# A nanobody on the helices of a tetracyclin repressor-like domain

The starting design was a nanobody (VHH) that laid its three binding loops, CDR1 to CDR3, and part of its framework against a mostly helical surface. Its target was a tetracyclin repressor-like C-terminal domain-containing protein from Cytophagia.

Target sequence: MEKEAKSPKAKTGAKKPQSADIRAKYKDHVLENGAAPSSFFLFAKSLKLKEEDLYEFYNSFESIEKGIWHDFVNSTIQAIESEKVYEEYSVREKLLAFYYTLIEELKRNRSYILWQMQAVKHPTTTPYFLKAFKSEFLSWANNLVIEGKDTDEIANRPFISDRYGEAMWVQTLFILNFWHKDESKGFEKTDAAIEKAVNLAFDLMGRGAVDSLLDLAKFIYQSKKEA

Starting nanobody: EVQLVESGGGTVQPGGSLRLSCEVSGTGFHIYGAGWDRQAPGKQRELVATIIADGYTDYADSVKGRFAISRDKDKNTVYLEMNNLKPEDTAVYYCDVRFYDFSRRGPLHSWGQGTQVTVSS

In silico complex, binder last:
């Protein structure tokens, strides 16, 4: 069975565009013109749709952009979870696999992403076009934290560990911002940044000297109390 | 460690077809990309086809419409279906796997030993 990764060109006249066709047309328009389409009416016309039919899919250009970015994260998660060996990975390895796969996905769309990222001024604030991406990521990442606590890869620290998914989101923003500015051959610096950031995150979330110190302090306190 | 076993090369008449296989084995890594390169005698090595983890494929202009790359995730094998072969397709074909080794820093590449494809006119 032959498969092509490109969106198929819609056959004229007989086939109604799907949401993926709309997102592809929007990306093409932005790349060809350097800007979003001038009106929703004209964009619908270019898809051979009535404007009201386009509204069945999207309410605005911003919602199309949210859909494009949501597709990046959804495709990444589906790709890594489809691997037979994925369930054998540690949670650290699952997070590494996610970032490496995400960057490979983003590389194919770099010109569009550079255009979109031009307006980002505050790297710690989630841009509007990442809101659906963030929601999907947090759902996945929070499950990863639960798994890590169950496997003892992530220390259970009341009131702190419930926030680890959100901390991973900040790391994700860092990686995206690092990658879109990366001028190295093959984005080798981004690959290194991913490894270093993930290793740091697990050094902080996992068992370490801080937990050993707390165990020792607890033992000393309990020993004095029982004396 | 990553190990690559290539197969499927051979001699074929113009217009014929071949299917190359690259079986990837080992543990402790995540594959994020695979592909096929080729090198004809006296020529520079060239990229023929790539496939990435989400199934997206890309091809050199000289092979578009004739070659198809695919991956069987259950067998961890990368395939190159080569159709309507031409004498200029004669080359040694190398499997290229890109991966991250979880025990070491940084990305790694691995190439196979190569398999000869000959299209005799």
């Amino acid at each position: 069975m032959e498969k092509e990764a490109k969106s198929p060109k819609a056959k004229t006249g007989a086939k109604k565009p799907q949401s993926a066709d709309i997102r592809a047309k929007y990306k093409d328009h932005v790349l060809e013109n350097g800007a979003a389409p001038s009106s929703f009416f004209l964009f619908a016309k270019s898809l051979k749709l009535k404007e009201e039919d386009l509204y069945e899919f999207y309410n605005s250009f911003e919602s199309i952009e949210k859909g494009i970015w949501h597709d990046f994260v959804n495709s990444t998660i589906q790709a890594i979870e489809s691997e037979k060996v994925y369930e054998e990975y540690s949670v650290r390895e699952k997070l590494l696999a996610f970032y490496y796969t995400l960057i490979e996905e983003l590389k194919r769309n770099r010109s569009y992403i550079l255009w979109q990222m031009q307006a980002v001024k505050h790297p710690t604030t989630t841009p509007y076009f990442l809101k659906a991406f963030k929601s999907e990521f947090l759902s996945w990442a929070n499950n990863l934290v639960i798994e890590g606590k169950d496997t003892d890869e992530i220390a259970n620290r009341p009131f702190i560990s419930d926030r680890y998914g959100e901390a991973m989101w900040v790391q994700t923003l860092f990686i995206l911002n690092f990658w879109h500015k990366d001028e190295s051959k093959g984005f080798e610096k981004t690959d290194a940044a991913i490894e270093k950031a993930v290793n740091l995150a697990f050094d902080l979330m996992g068992r370490g000297a801080v937990d050993s110190l707390l165990d020792l302090a607890k033992f000393i306190y309990q020993s004095k109390k029982e004396a | 460690e990553v190990q690559l076993v290539e197969s499927g090369g051979g001699t074929v008449q113009p217009g014929g077809s071949l299917r190359l296989s690259c079986e990837v084995s080992g543990t402790g890594f995540h594959i994020y990309g695979a592909g096929w390169d080729r090198q004809a005698p006296g020529k520079q090595r060239e990229l023929v086809a790539t496939i990435i983890a989400d199934g997206y494929t890309d091809y050199a202009d000289s092979v578009k419409g004739r070659f198809a790359i695919s991956r069987d995730k259950d067998k961890n094998t990368v395939y190159l279906e080569m159709n309507n072969l031409k004498p200029e397709d004669t080359a040694v074909y190398y499997c290229d796997v890109r991966f991250y080794d979880f025990s070491r820093r940084g990305p790694l590449h691995s190439w196979g030993q190569g398999t000869q494809v000959t299209v005799s006119s």

All structures and outcomes here came from computational prediction, and real binding may differ.

In CDR1, H30 lay against target Y89 and A97, and Y32 against target E104. CDR2 gathered around target R108, while framework residues R71 and K73 met target E83. In CDR3, F102 rested on target Y89, E93 and L96, and binder Y100 met a target tyrosine that was also numbered 100. Each variant was built on the best design so far, called the baseline, and compared with it.

## The aromatic residues of CDR3 and CDR2

The first variant carried Y100N in CDR3, and its predicted affinity sank below the baseline. The binder's tyrosine had packed against target Y100 and D191 and hydrogen-bonded to the latter. Asparagine can form hydrogen bonds but lacks the ring and the reach, which probably mattered. The variant could not be placed reliably on the target.

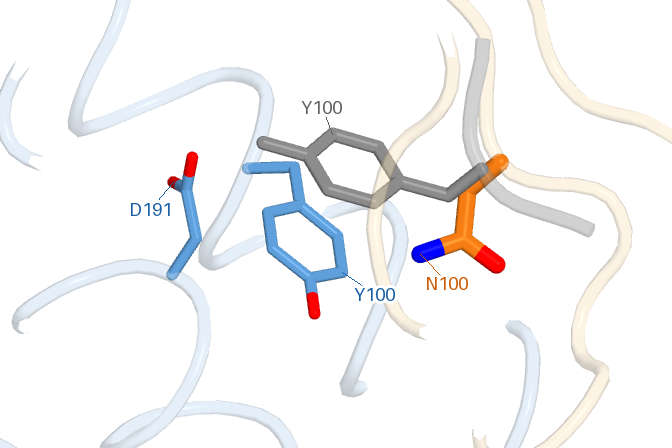
Y100N beside target Y100 and D191, with the old side chain in gray, the new one in orange and target residues in blue. Here and below, any dashes link polar atoms that lie close in one sampled model; the description keeps to bonds found in a majority of the models.

Following D54P in CDR2 and Y100A, the modelled complex was less stable. Proline removed the carboxylate that had formed a salt bridge with target R108, albeit near the like charge of target E105, and alanine removed the CDR3 ring. No dependable pose emerged, and the two effects could not be separated.

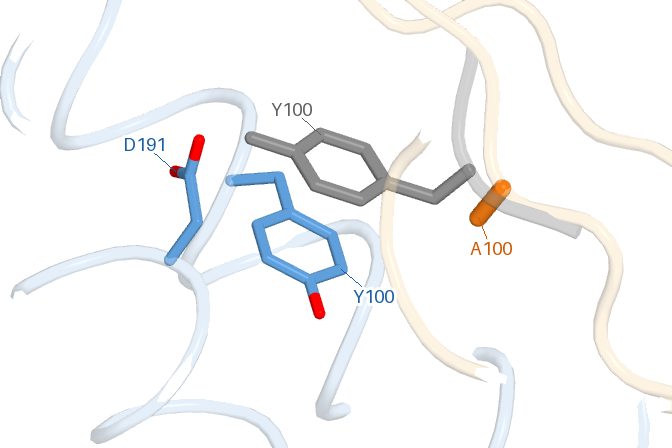
Y100A beside target Y100 and D191.

With A53K in CDR2 and F102T in CDR3, the complex was expected to be far less stable. A53 had only grazed target A79 and T101, whereas F102 had covered target Y89, E93 and L96. Threonine may have been too small for that patch, or lysine too long for its place, but the binding geometry was too uncertain to tell.

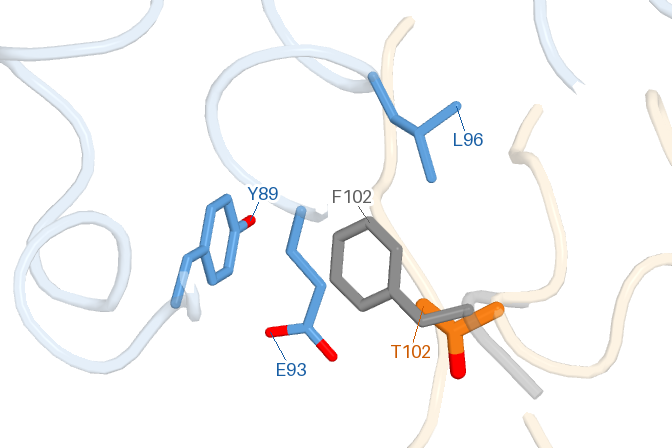
F102T near target Y89, E93 and L96, with the variant superimposed on the earlier design's pose.

Per the model, binding moved sharply downward after Y56T and Y100K. Y56 in CDR2 had leaned on target R108, a favorable pairing of an aromatic ring with a cation. The variant gave up both that ring and the one facing target Y100, and its new contacts could not be assigned.

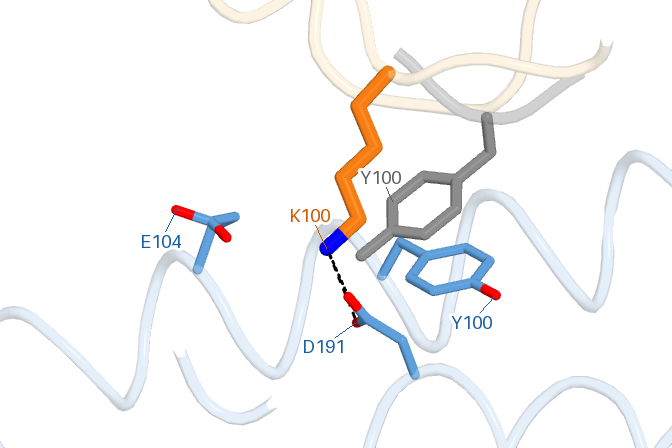
Y100K with target Y100, E104 and D191.

Predicted affinity after Y56W and Y100W was greatly reduced. Both positions stayed aromatic, yet no trustworthy pose was found. This suggested that at least one of the sites, beside target R108 or target Y100, depended on the size or hydroxyl of tyrosine. The starting design remained the baseline.

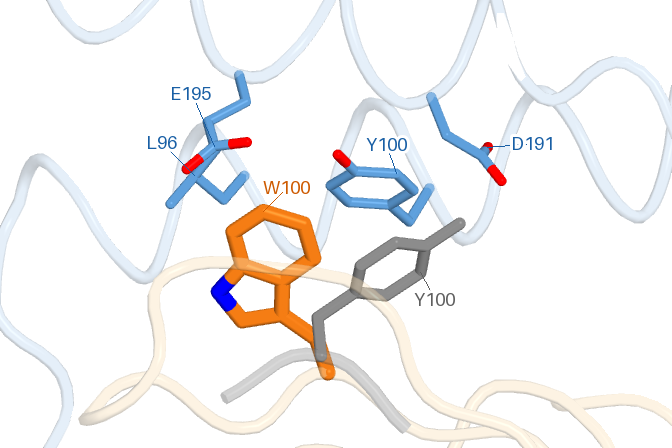
Y100W with target L96, Y100, D191 and E195.

## CDR3 along target D191 and E195

The R105H variant's computed affinity rose above the baseline. This CDR3 arginine had touched target E195 and bonded to it through the backbone, but also lay near the positive charge of target K196. Histidine kept the E195 contacts, added a side-chain hydrogen bond to it and packed against target A192. Being mostly neutral, it probably eased the repulsion as well. Although binder Y56 lost touch with target R108, R105H was carried forward.

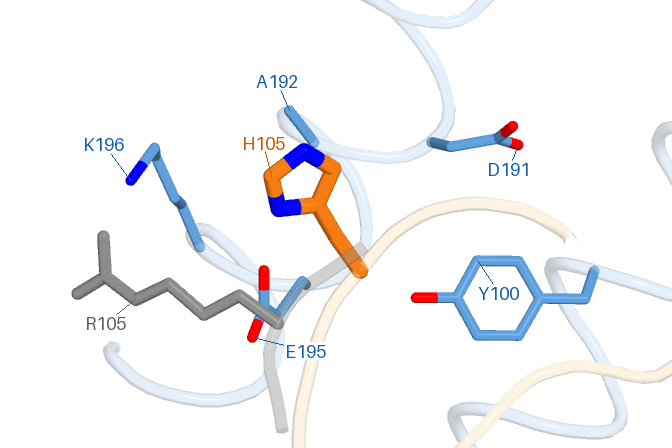
R105H among target Y100, D191, A192, E195 and K196.

Following H30I in CDR1 and Y100V, the predicted complex was much less stable. H30 had hydrogen-bonded to target Y89 and T101, and binder Y100, in this baseline, to target E104. Neither aliphatic side chain could supply such bonds, a plausible cost, though the variant's position on the target was unresolved.

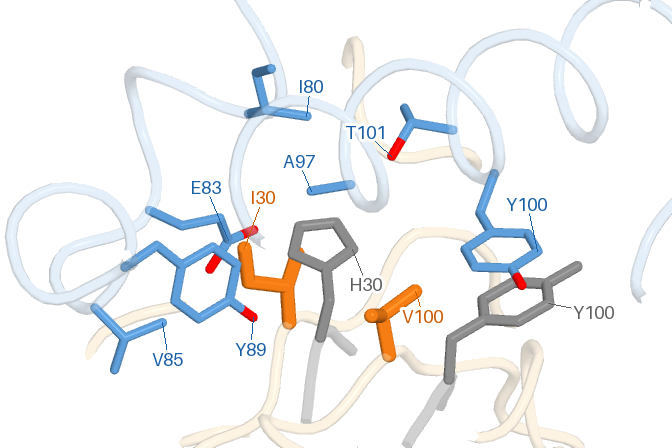
H30I and Y100V with target residues including Y89, A97, Y100 and T101.

With Y100W alone, the complex was expected to be far less stable. Tryptophan still packed against target Y100 and touched target E104, but the hydrogen bond to E104 and the packing on target D191 were gone. A larger ring was apparently no substitute for the shape and hydroxyl of tyrosine.

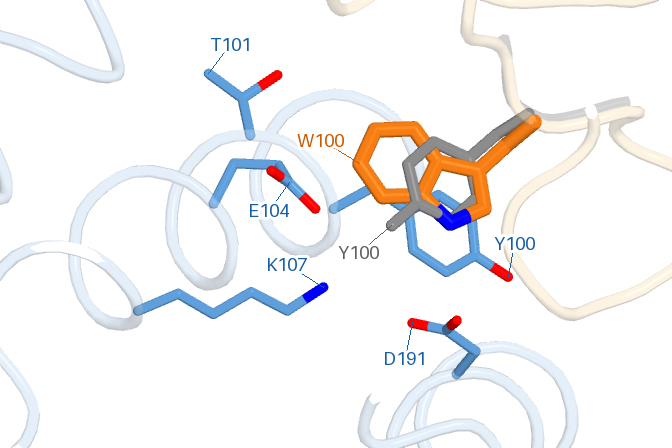
Y100W with target Y100, T101, E104, K107 and D191.

## The patch around target Y89 and the rim of the interface

Modelled binding moved downward after F29H in CDR1. Phenylalanine had merely brushed target Y89, and histidine made a backbone hydrogen bond to it. Elsewhere, binder Y56 regained target R108 while binder Y100 lost its packing on target D191. That loss may have counted, since the local contacts did not explain the decline.

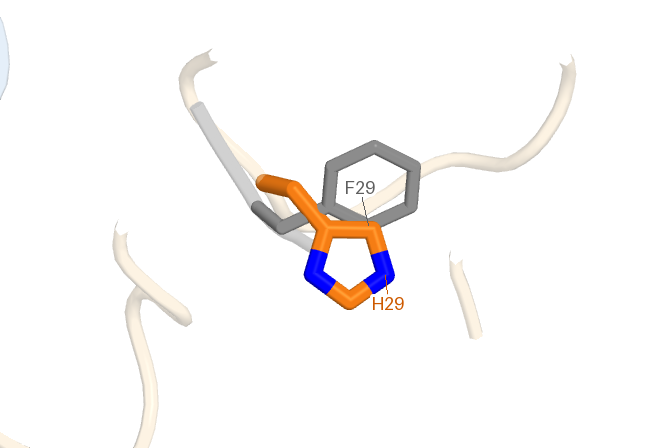
F29H, with no target residue near enough to be drawn.

Predicted affinity after D58E in CDR2 and the reversion H105R was reduced. Neither acid at position 58 held a lasting contact with the target. Arginine packed against target A192 and E195 but lacked histidine's hydrogen bonds and again approached target K196. This agreed with the earlier preference for histidine, although D58E could have contributed.

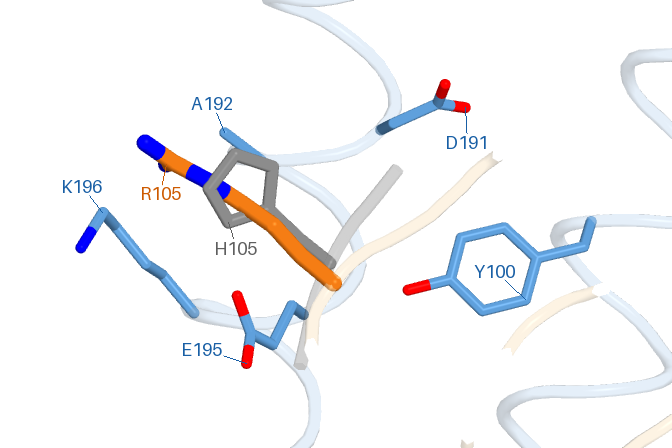
H105R among target Y100, D191, A192, E195 and K196.

The variant combining H30M and F102W fell below the baseline in computed affinity. Methionine still lay on target Y89 and A97, and tryptophan on target Y89, E93 and L96. However, H30's hydrogen bonds to target Y89 and T101 disappeared, as did F102's backbone bond to target R92. The nanobody shifted, gaining packing through Y32 and A53 while I52 and D54 let go of target R108. The added packing seemingly did not repay the lost polar contacts.

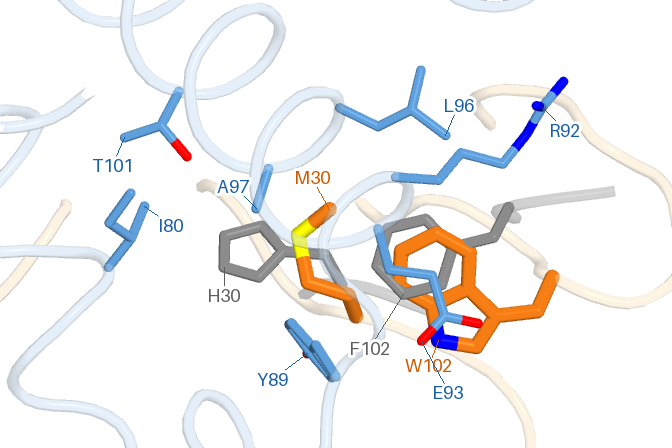
H30M and F102W with target residues including Y89, R92, E93, L96, A97 and T101.

Following F102L and G106D, both in CDR3, the modelled complex was far less stable. Leucine removed the aromatic face from the patch at target Y89, and aspartate put a negative charge where glycine had skimmed the acidic target D191. Either could have been costly, and no reliable structure was available to decide. The baseline still carried only R105H.

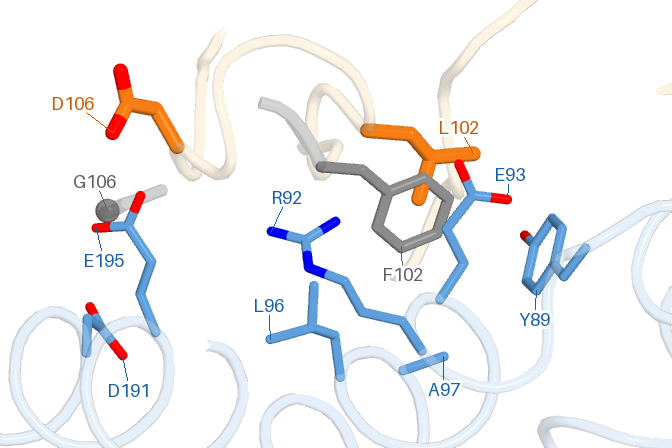
F102L and G106D superimposed on the earlier design's pose, with target residues including Y89, L96, D191 and E195.

Once the binder acquired G28S in CDR1 and G106R, the complex was expected to be more stable. Neither new residue touched the target consistently, but the nanobody settled differently. Its Y32 reached target Y100, I52 reached target E104, and framework D74 reached target K84. Meanwhile, binder Y100 lost its bond to target E104 and its packing on target D191, and H105 left target A192. Replacing flexible glycines may have reshaped the loops, but the contacts gave no clear explanation. Both mutations were kept.

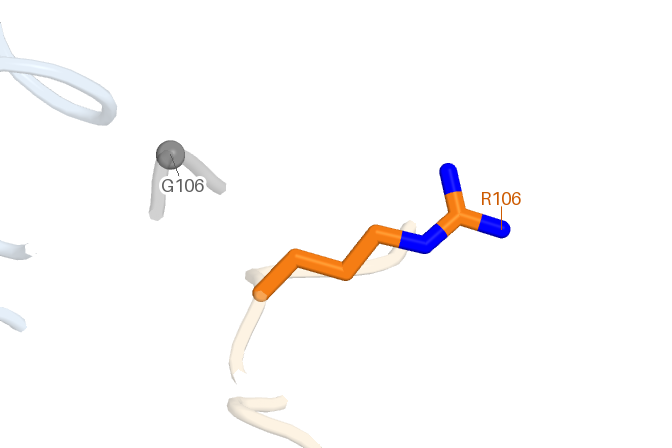
G106R, with the old binder superimposed on the new pose and no target residue within drawing distance.

## The helix bearing target T101, E104 and R108

Per the model, binding moved upward after G33R in CDR1 and I52E in CDR2. Where glycine had made no lasting contact, R33 formed a salt bridge with target E104, which lost its bridge to binder R98. I52 had rested on target E104 and E105, and the glutamate replacing it paired with target R108. Matching these neighboring charges probably outweighed both the nearness of E52 to target E104 and the loss of D74's contact with target K84. The pair entered the baseline, with their separate contributions unknown.

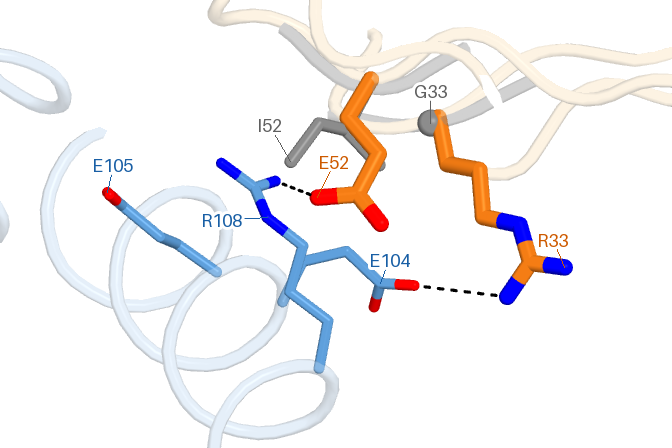
I52E and G33R facing target E104, E105 and R108.

Predicted affinity after H30Y and D54S was improved. Tyrosine kept histidine's packing on target I80, Y89 and A97 and its hydrogen bond to target T101. It also extended to target E83, though it no longer bonded to Y89. Serine gave up the salt bridge to target R108 and made only glancing contacts, but removed a negative charge near target E105. With E52 already paired to R108, the aspartate may have become dispensable. Binder F29 lost a backbone bond to target Y89, and binder E52 and K73 lost some packing. Both mutations were kept, and neither could be credited alone.

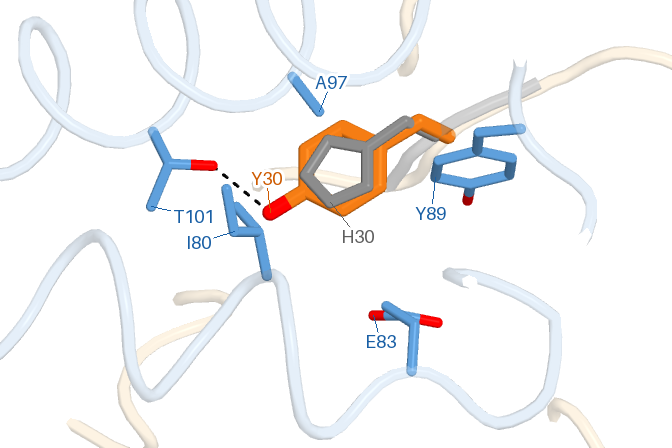
H30Y among target I80, E83, Y89, A97 and T101.

## The interface as a whole

The best design carried G28S, H30Y, G33R, I52E, D54S, R105H and G106R. It was predicted to bind far better than the starting nanobody, and its interface was modelled with confidence.

Final nanobody: EVQLVESGGGTVQPGGSLRLSCEVSGTSFYIYRAGWDRQAPGKQRELVATIEASGYTDYADSVKGRFAISRDKDKNTVYLEMNNLKPEDTAVYYCDVRFYDFSRHRPLHSWGQGTQVTVSS

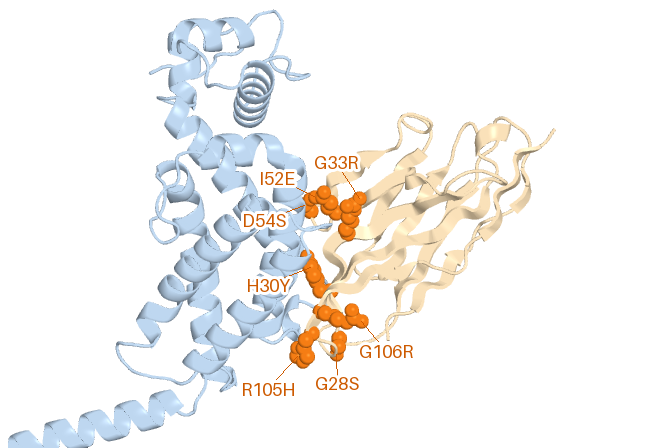
The whole final complex, with the target in pale blue, the binder in pale orange and side chains that differ from the start as orange spheres.

The predictions favored a binder anchored by aromatic side chains. Tyrosine was preferred at binder position 100, where it finally packed against target L96 and Y100 and hydrogen-bonded to target E195. Every variant that replaced it fared worse. Binder F102 covered target Y89, E93 and L96, and was never replaced with benefit, although it was only changed alongside other residues. Position 30 appeared to suit a ring able to pack near target Y89 and A97 while bonding to target T101.

Around these rings, the predictions favored complementary charges: binder R33 with target E104, E52 with target R108, and framework R71 and K73 with target E83. Binder Y32, Y56 and P107 added packing. Histidine was preferred to arginine at position 105, although it was not among the final design's steady contacts. The changes to avoid were exchanging binder Y100 or F29 as tried here, returning a positive charge beside target K196 and, on the weaker evidence of paired mutations, resizing F102, removing the polar group at position 30 or placing an acid next to target D191.